# Fitting a Nanobody to a Fungal DUF6741 Protein

How does a binder grip a surface where strand backbone and hydrophobic side chains lie among flexible loops and charges of both signs? Burying such a site strips water from polar groups, which then need new partners. That is the problem posed by our target, a DUF6741 domain-containing protein from Agaricomycetes. Every structure and binding effect here is a computed, presumably reasonable guess rather than a measurement.

Target sequence: MAMSSMSSSGSRRRRHSVVGPPPGVAFDMRSHHSGAAPMDPYRRQSSLVIKLKPKGAYRSGLTIGDAQANVRLSGNDAYSFRDLNADVRGRIAMKIRWAGYPSLTYDIPLDGYGDRVNLQTLARRTARAVVHFLQTNIIPIHWDSVEMLRLEEVSHGTWQPVLAVR

Starting nanobody: EVQLVESGGGLVQPGGSLRLSCAASGYTFYIFSMGWYRQAPGKGREFVAAISKSGSTNYADSVKGRFTISRDNSKNTVYLQMNSLRAEDTAVYYCAALIIRDGSLLYWGQGTQVTVSS

In silico complex, binder last:
């Protein structure tokens, strides 16, 4: 939606979209930063980023296929429920956004031993959410072309994957 | 970090041709899909073409048959060959890596101006 509004000064609502892909960012389509030490008032500038790196890999990045296959991850037990700002039920929100498509938010239960997150399980559940997001929005990208690079907290207890298309 | 630098824009007559280049830095180029987008004055940014890691391509309807996207992984470069140019193709053309953060493509070039006029 790129419509103007009634407003006074300061050019607040007269700009709808600044930067982003148009709808239909995909292949094979037919036509048609930065939160820990002090309380950070800008949670998107949180210091906590969860890199998704297969054990032994030279870089971060986990394909949807590898995530669903439970590939072992570097630092699998490195995070607590508190580090992810889980709610009282041990859940976080995973928000998936793609400009031109409705965003969807998924409640992801954190499984782990004690208060430690099993990152492999979190990655698998996130991958399933990504597949659901693509299918629900009828996005013509096959899920096996998608790689999750990292998870970033966008607000307290709400996370998003940074996604790359192969 | 990914850096993208477009070149090859300019002024061309209707029916003419231009070839845009996008030089990418980092290993992300040869692993991920790359795309071209454009923004005409007073309009939103629109998709033009994309090419996958494997070389599969996709085009906006308005450019099919006239534009060809290609990539040279050895040079970390993606190209857009634009033929049969029309006044409506006048825009700033942007190269992007198809990496989505917070709903938007994360890495864009600065853009290169293409102007089609007599």
């Amino acid at each position: 939606m790129a419509m103007s509004s009634m407003s006074s000064s300061g050019s607040r609502r007269r700009r709808h979209s600044v930067v982003g892909p148009p709808p239909g960012v995909a292949f094979d389509m037919r036509s048609h930063h930065s939160g820990a030490a002090p309380m950070d008032p800008y949670r998107r500038q949180s210091s906590l980023v969860i890199k998704l790196k297969p054990k032994g890999a030279y870089r971060s990045g986990l394909t949807i296929g590898d995530a669903q296959a439970n590939v072992r991850l570097s630092g699998n037990d490195a995070y607590s429920f508190r580090d992810l700002n889980a709610d009282v039920r041990g859940r976080i929100a995973m928000k998936i956004r793609w400009a031109g498509y409705p965003s969807l938010t998924y409640d992801i239960p954190l499984d782990g031993y004690g208060d430690r997150v099993n990152l492999q399980t979190l990655a698998r559940r996130t991958a399933r959410a990504v597949v659901h997001f693509l299918q629900t929005n009828i996005i013509p990208i096959h899920w096996d072309s998608v790689e999750m690079l990292r998870l970033e907290e966008v607000s307290h207890g709400t996370w998003q994957p940074v996604l790359a298309v192969r | 970090e990914v850096q993208l630098v477009e070149s090859g824009g300019g002024l061309v007559q209707p029916g003419g041709s231009l070839r845009l280049s996008c030089a990418a830095s980092g290993y992300t180029f040869y692993i991920f899909s790359m795309g071209w987008y454009r923004q005409a004055p007073g309009k939103g940014r629109e998709f033009v073409a994309a090419i996958s890691k494997s070389g599969s391509t996709n085009y906006a309807d308005s450019v099919k048959g006239r534009f060809t996207i290609s990539r040279d992984n050895s040079k970390n470069t993606v190209y857009l060959q634009m033929n049969s140019l029309r006044a409506e193709d006048t825009a700033v053309y942007y190269c992007a890596a198809l990496i989505i953060r917070d709903g938007s493509l994360l890495y864009w070039g600065q853009g290169t101006q293409v102007t089609v006029s007599s």

Each mutant is made from, and compared with, the best design so far, called the template.

## 1. Phe32 to Tyr

In the binder's CDR1, Phe32 rests against target Leu149 and Ala164. Would tyrosine here be expected to mature affinity?

Prediction: Yes, it matures affinity, and this mutant becomes the template.

The pose shifts, and Tyr32 hydrogen-bonds to target Arg59 and Glu147 while still contacting Ala164. The added hydroxyl probably lets the ring bridge nonpolar surface and its charged rim.

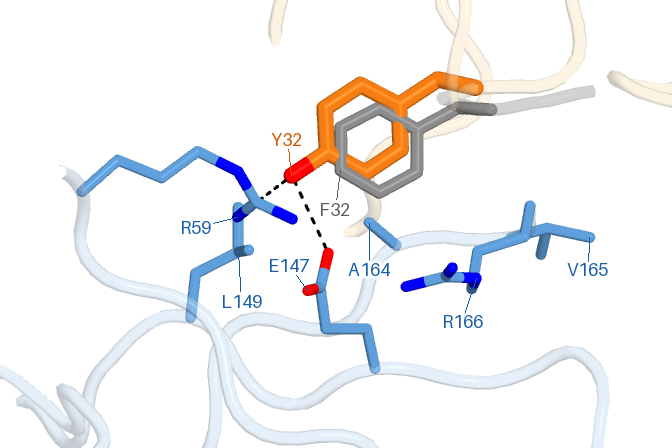
Phe32 to Tyr, with the old side chain gray, the new one orange, and target residues including Arg59, Glu147 and Ala164 blue. These views use one predicted model apiece and draw its polar contacts as dashes; the text follows the consensus of the predictions, so the two can differ.

## 2. Ser52 to Lys, Asp102 to Ser, Ser104 to Pro

Binder Asp102, in CDR3, forms a salt bridge with target Arg97 and a hydrogen bond with Gln160. Binder Ser52 grazes target Arg166, and Ser104 grazes target Val25 and Asp28. If we introduce all three substitutions, does modelled binding go down?

Prediction: Yes, it drops sharply, so the template stays.

No reliable binding arrangement emerges. Losing the salt bridge or stiffening CDR3 with proline could be responsible, but the effects cannot be separated.

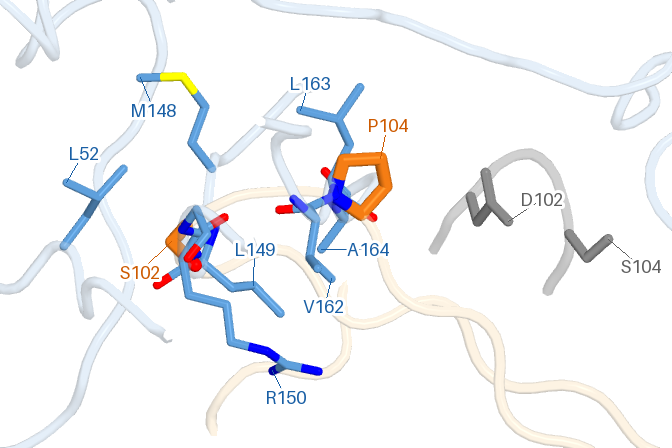
Asp102 to Ser and Ser104 to Pro, overlaid on the template's pose, with target Leu149, Arg150 and Val162.

## 3. Lys53 to Gln, Asp102 to Glu, Leu105 to Tyr

Binder Lys53 lies against target Arg166, Asp102 pairs with target Arg97, and Leu105 contacts target Val25. Should this mutant be considered a downgrade from the template?

Prediction: Yes, a severe downgrade, and it is set aside.

The nanobody's placement becomes uncertain. Glutamate keeps the charge but reaches farther, and tyrosine is bulkier than leucine, so either might disturb CDR3's fit.

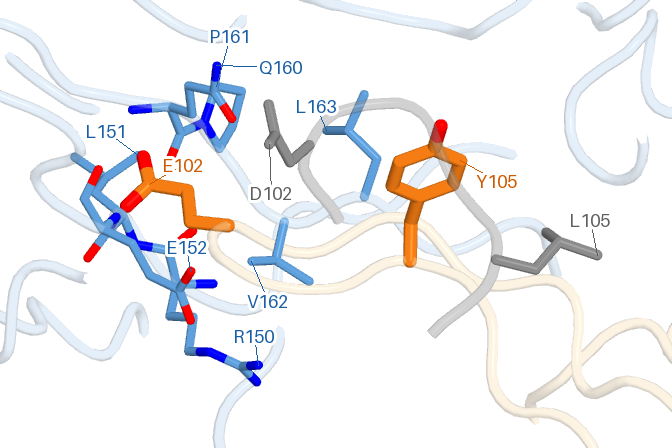
Leu105 to Tyr and Asp102 to Glu, overlaid on the template's pose, with target Arg150, Glu152 and Gln160.

## 4. Ser33 to Thr, Ala50 to Ile, Lys53 to Glu

Binder Ser33 hydrogen-bonds to the backbone of target Val165 and Arg166. In CDR2, Ala50 has no lasting contact, and Lys53 sits beside the similarly charged target Arg166. Do these substitutions undermine what the template does well?

Prediction: No, they build on it, and all three enter the template.

In a shifted pose, Thr33 preserves the hydrogen bonds, Ile50 reaches target Gly20 and Pro21, and binder Leu105 meets target Phe27. Glu53 only skims target Arg166. Added packing and relief of repulsion are both plausible causes, though neither is isolated.

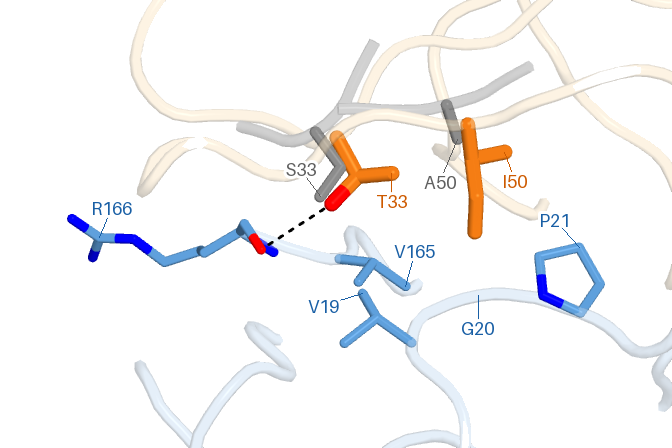
Ser33 to Thr and Ala50 to Ile, with target Gly20, Pro21, Val165 and Arg166.

## 5. Leu106 to Asn

Binder Leu106, in CDR3, just brushes target Arg150. Does asparagine confer improved recognition of the target?

Prediction: No, recognition worsens, and leucine stays.

Asn106 makes only glancing contacts with target Asp28, Ser31 and Arg150. Elsewhere, target Arg43 pairs with binder Asp102 but also approaches binder Arg101, and binder Leu98 loses target Pro21. The cost may be indirect, arising from a rearranged interface.

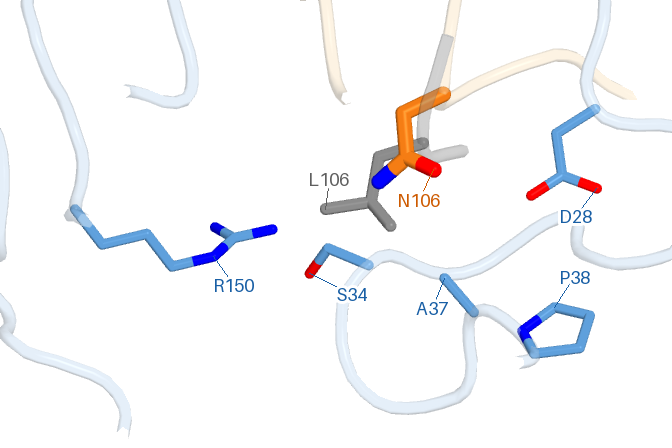
Leu106 to Asn, with target Asp28, Pro38 and Arg150.

## 6. Arg101 to Asp

Binder Arg101, in CDR3, forms a salt bridge with target Glu152 and leans on Val162, close to the target's positive Arg150. Would aspartate count as an affinity-maturing change in the model?

Prediction: No, it erodes affinity badly, and arginine stays.

The complex has no dependable geometry. Aspartate presumably turns attraction to target Glu152 into repulsion and is too short to replace arginine's packing.

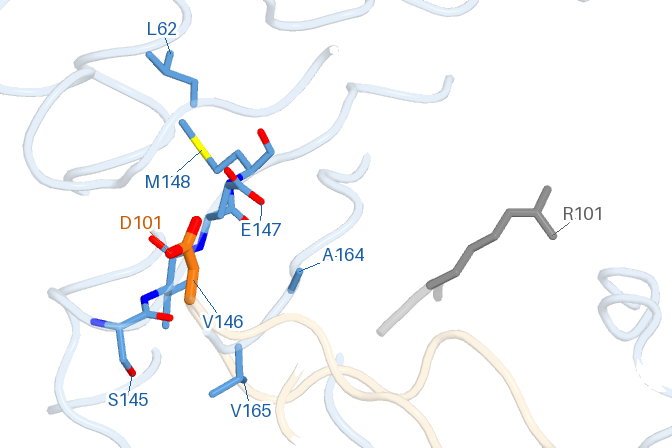
Arg101 to Asp, overlaid on the template's pose, with target Glu147, Met148 and Val165.

## 7. Gly103 to Arg

Binder Gly103, in CDR3, shares a backbone hydrogen bond with target Ala99. If we introduce arginine, does computed binding go down?

Prediction: Yes, it falls steeply, so we keep glycine.

The nanobody cannot be placed with confidence. Such a close backbone approach may require glycine's small size or unusual conformational freedom.

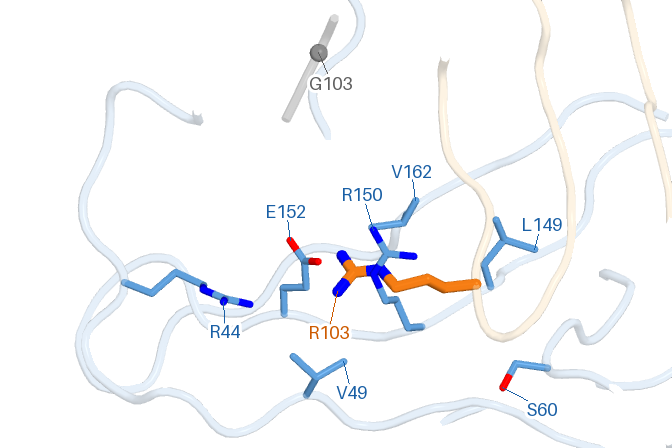
Gly103 to Arg, overlaid on the template's pose, with target Arg150, Glu152 and Val162.

## 8. Tyr32 to Asn

Binder Tyr32 hydrogen-bonds to target Arg59 and Glu147 and lies against Ala164 and Arg166. We would like to know whether the asparagine mutant is a downgrade.

Prediction: Yes, a large downgrade, and the template stands.

The nanobody adopts a different pose, in which Asn32 has no persistent partner. Asparagine can form hydrogen bonds, but probably lacks the necessary reach and packing surface.

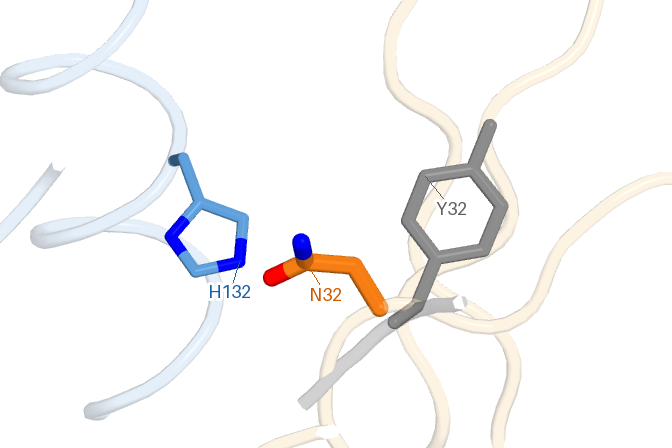
Tyr32 to Asn, with the template laid onto the mutant's pose and target His132 drawn.

## 9. Ser104 to Glu

Binder Ser104, in CDR3, lightly touches target Asp28. Does glutamate undermine the template's strengths?

Prediction: Yes, it undermines them, and serine stays.

Glu104 merely grazes target Ala99, while binder Ile50, Leu98 and Leu105 lose target Gly20, Pro21 and Phe27, respectively. A negative charge near target Asp28 may push that loop away.

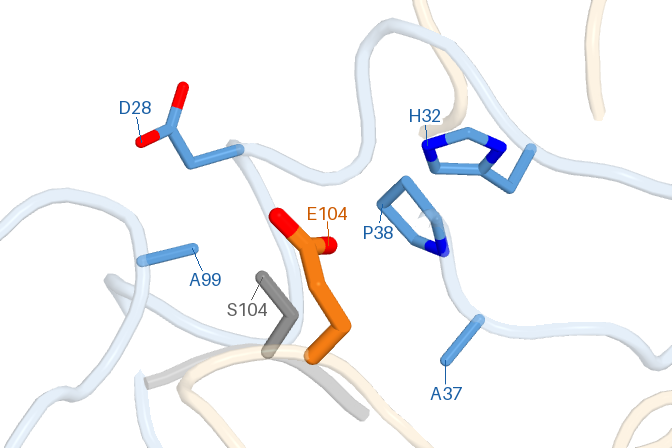
Ser104 to Glu, with target Asp28, His32 and Ala99.

## 10. Tyr32 to Leu

Binder Tyr32 offers its hydroxyl to target Arg59 and Glu147 while resting on Ala164 and Arg166. Does leucine improve recognition?

Prediction: No, recognition worsens greatly, and tyrosine stays.

Leu32 scarcely reaches target Ala164, Val165 and Arg166. The pose shifts and contacts with target Gly20, Pro21 and Phe27 disappear. A new salt bridge from binder Glu53 to target Arg166 apparently cannot offset losing the ring and hydroxyl.

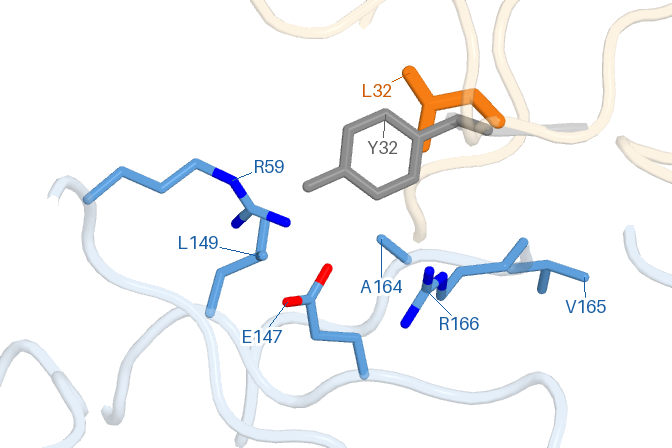
Tyr32 to Leu, with target Arg59, Glu147, Ala164 and Arg166.

## 11. Glu53 to Ile, Asp102 to His, Tyr107 to Asp

Binder Glu53 skims target Arg166, Asp102 engages target Arg97 and Gln160, and Tyr107 has no regular target contact. Would these substitutions be expected to mature affinity?

Prediction: No, they erode affinity, and none is kept.

In a shifted pose, Ile53 rests on target Arg166. His102 keeps the backbone hydrogen bond to target Arg97 and gains a hydrogen bond to target Glu152, but the salt bridge is gone. That loss may matter, although the other substitutions could contribute.

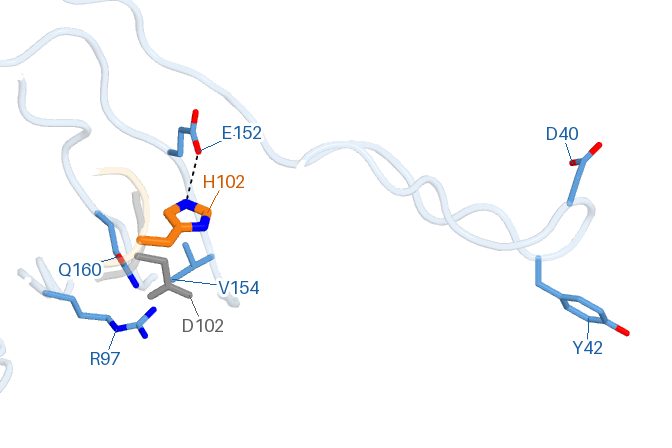
Asp102 to His, with target Arg97, Glu152, Val154 and Gln160.

## 12. Leu105 to Val

Binder Leu105, in CDR3, sits against target Phe27. If we put valine here, does modelled binding go down?

Prediction: Yes, it drops heavily, so leucine remains.

No trustworthy complex results. Valine is also hydrophobic, but it is shorter and probably cannot reach the target's aromatic ring as well.

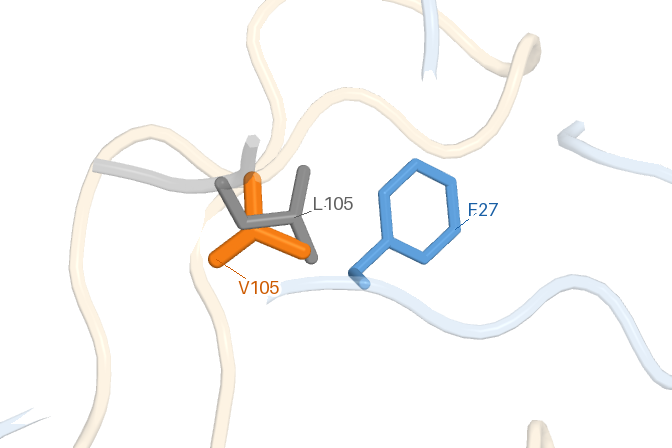
Leu105 to Val, overlaid on the template's pose, with target Phe27.

## 13. Leu98 to Val

Binder Leu98, in CDR3, contacts target Pro21 and Val165 and pairs with the latter's backbone. Should we regard the valine mutant as a downgrade?

Prediction: Yes, a major downgrade, leaving the template unchanged.

The binding mode is unresolved. Valine could make the same backbone bond, which suggests that leucine's length matters for spanning the target's strand and loop.

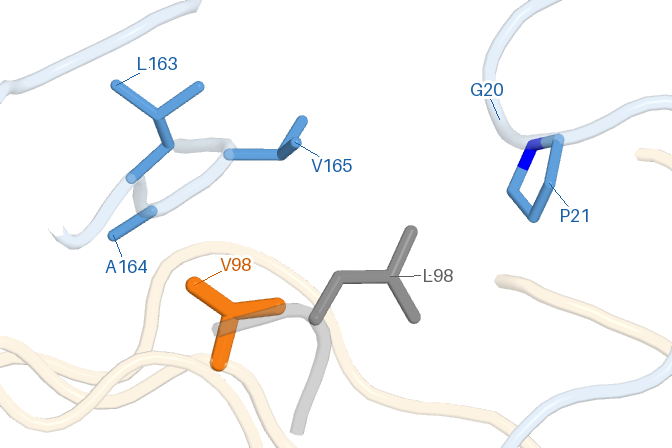
Leu98 to Val, overlaid on the template's pose, with target Gly20, Pro21 and Val165.

## 14. Tyr59 to Leu, Ile99 to Leu, Leu106 to Phe

Binder Ile99 contacts target Ala164, while binder Tyr59 and Leu106 brush target Pro23 and Arg150, respectively. Does this combination undermine what the template achieves?

Prediction: Yes, it undermines it severely and is discarded.

With no convincing pose to inspect, the contacts do not explain the loss or single out a substitution.

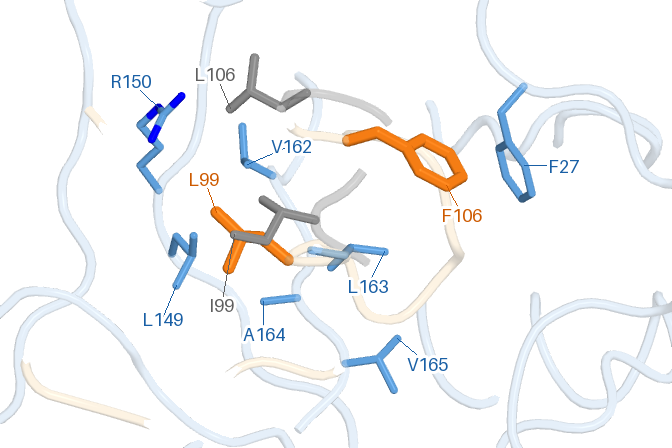
Leu106 to Phe and Ile99 to Leu, overlaid on the template's pose, with target Phe27, Arg150 and Ala164.

## 15. Ile99 to Val

Binder Ile99, in CDR3, lies against target Ala164. Does valine confer better recognition?

Prediction: No, recognition is essentially unaffected, and the template stays.

Val99 keeps that contact, although the pose shifts and some packing against target Gly20, Pro21 and Arg97 is lost. A smaller side chain with similar branching seems sufficient.

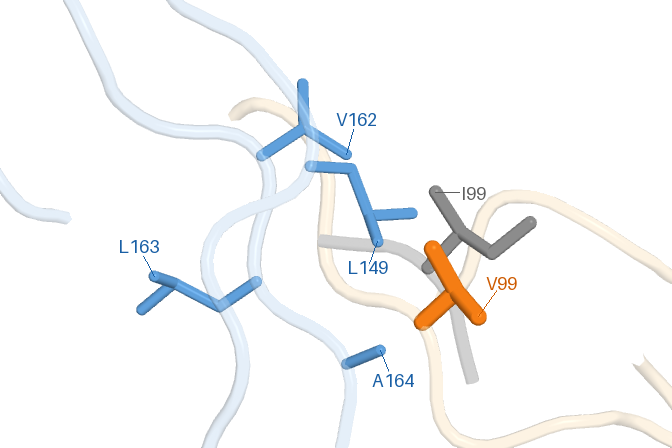
Ile99 to Val, with target Leu149, Val162 and Ala164.

## What this target wants

The best design is mutant 4, predicted to bind far better than the starting nanobody. It carries Phe32 to Tyr, Ser33 to Thr, Ala50 to Ile and Lys53 to Glu.

Final sequence: EVQLVESGGGLVQPGGSLRLSCAASGYTFYIYTMGWYRQAPGKGREFVAIISESGSTNYADSVKGRFTISRDNSKNTVYLQMNSLRAEDTAVYYCAALIIRDGSLLYWGQGTQVTVSS

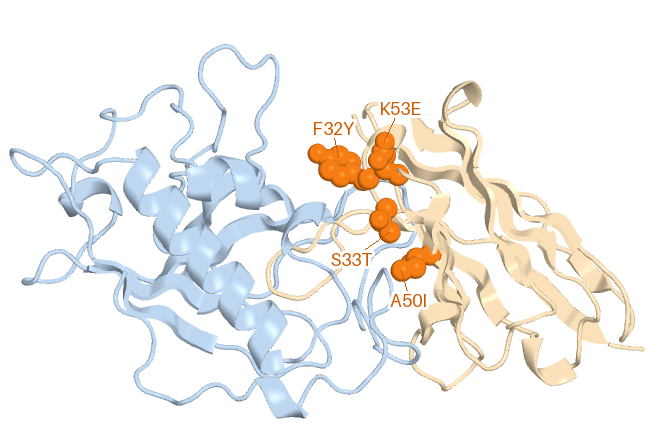
The final complex, with the target pale blue, the binder pale orange, and side chains that differ from the start as orange spheres.

The predictions favor an interface built on backbone pairing: binder Thr33 and Leu98 with target Val165, Ile100 with target Leu163, and Gly103 with target Ala99. Around it, they favor tyrosine at binder position 32 for target Arg59 and Glu147, and arginine at 101 for target Glu152. Aspartate at 102 probably suits target Arg97, though it is never changed alone.

They also favor hydrophobic side chains long enough to reach the target loop from Gly20 to Phe27: leucines at binder positions 98 and 105 and, less certainly, isoleucine at 50. Binder position 99 accepts isoleucine or valine.

In the binder, the predictions argue against losing the ring at 32, shortening 98 or 105, reversing the charge at 101, adding bulk at 103, placing an acid at 104, or making 106 polar.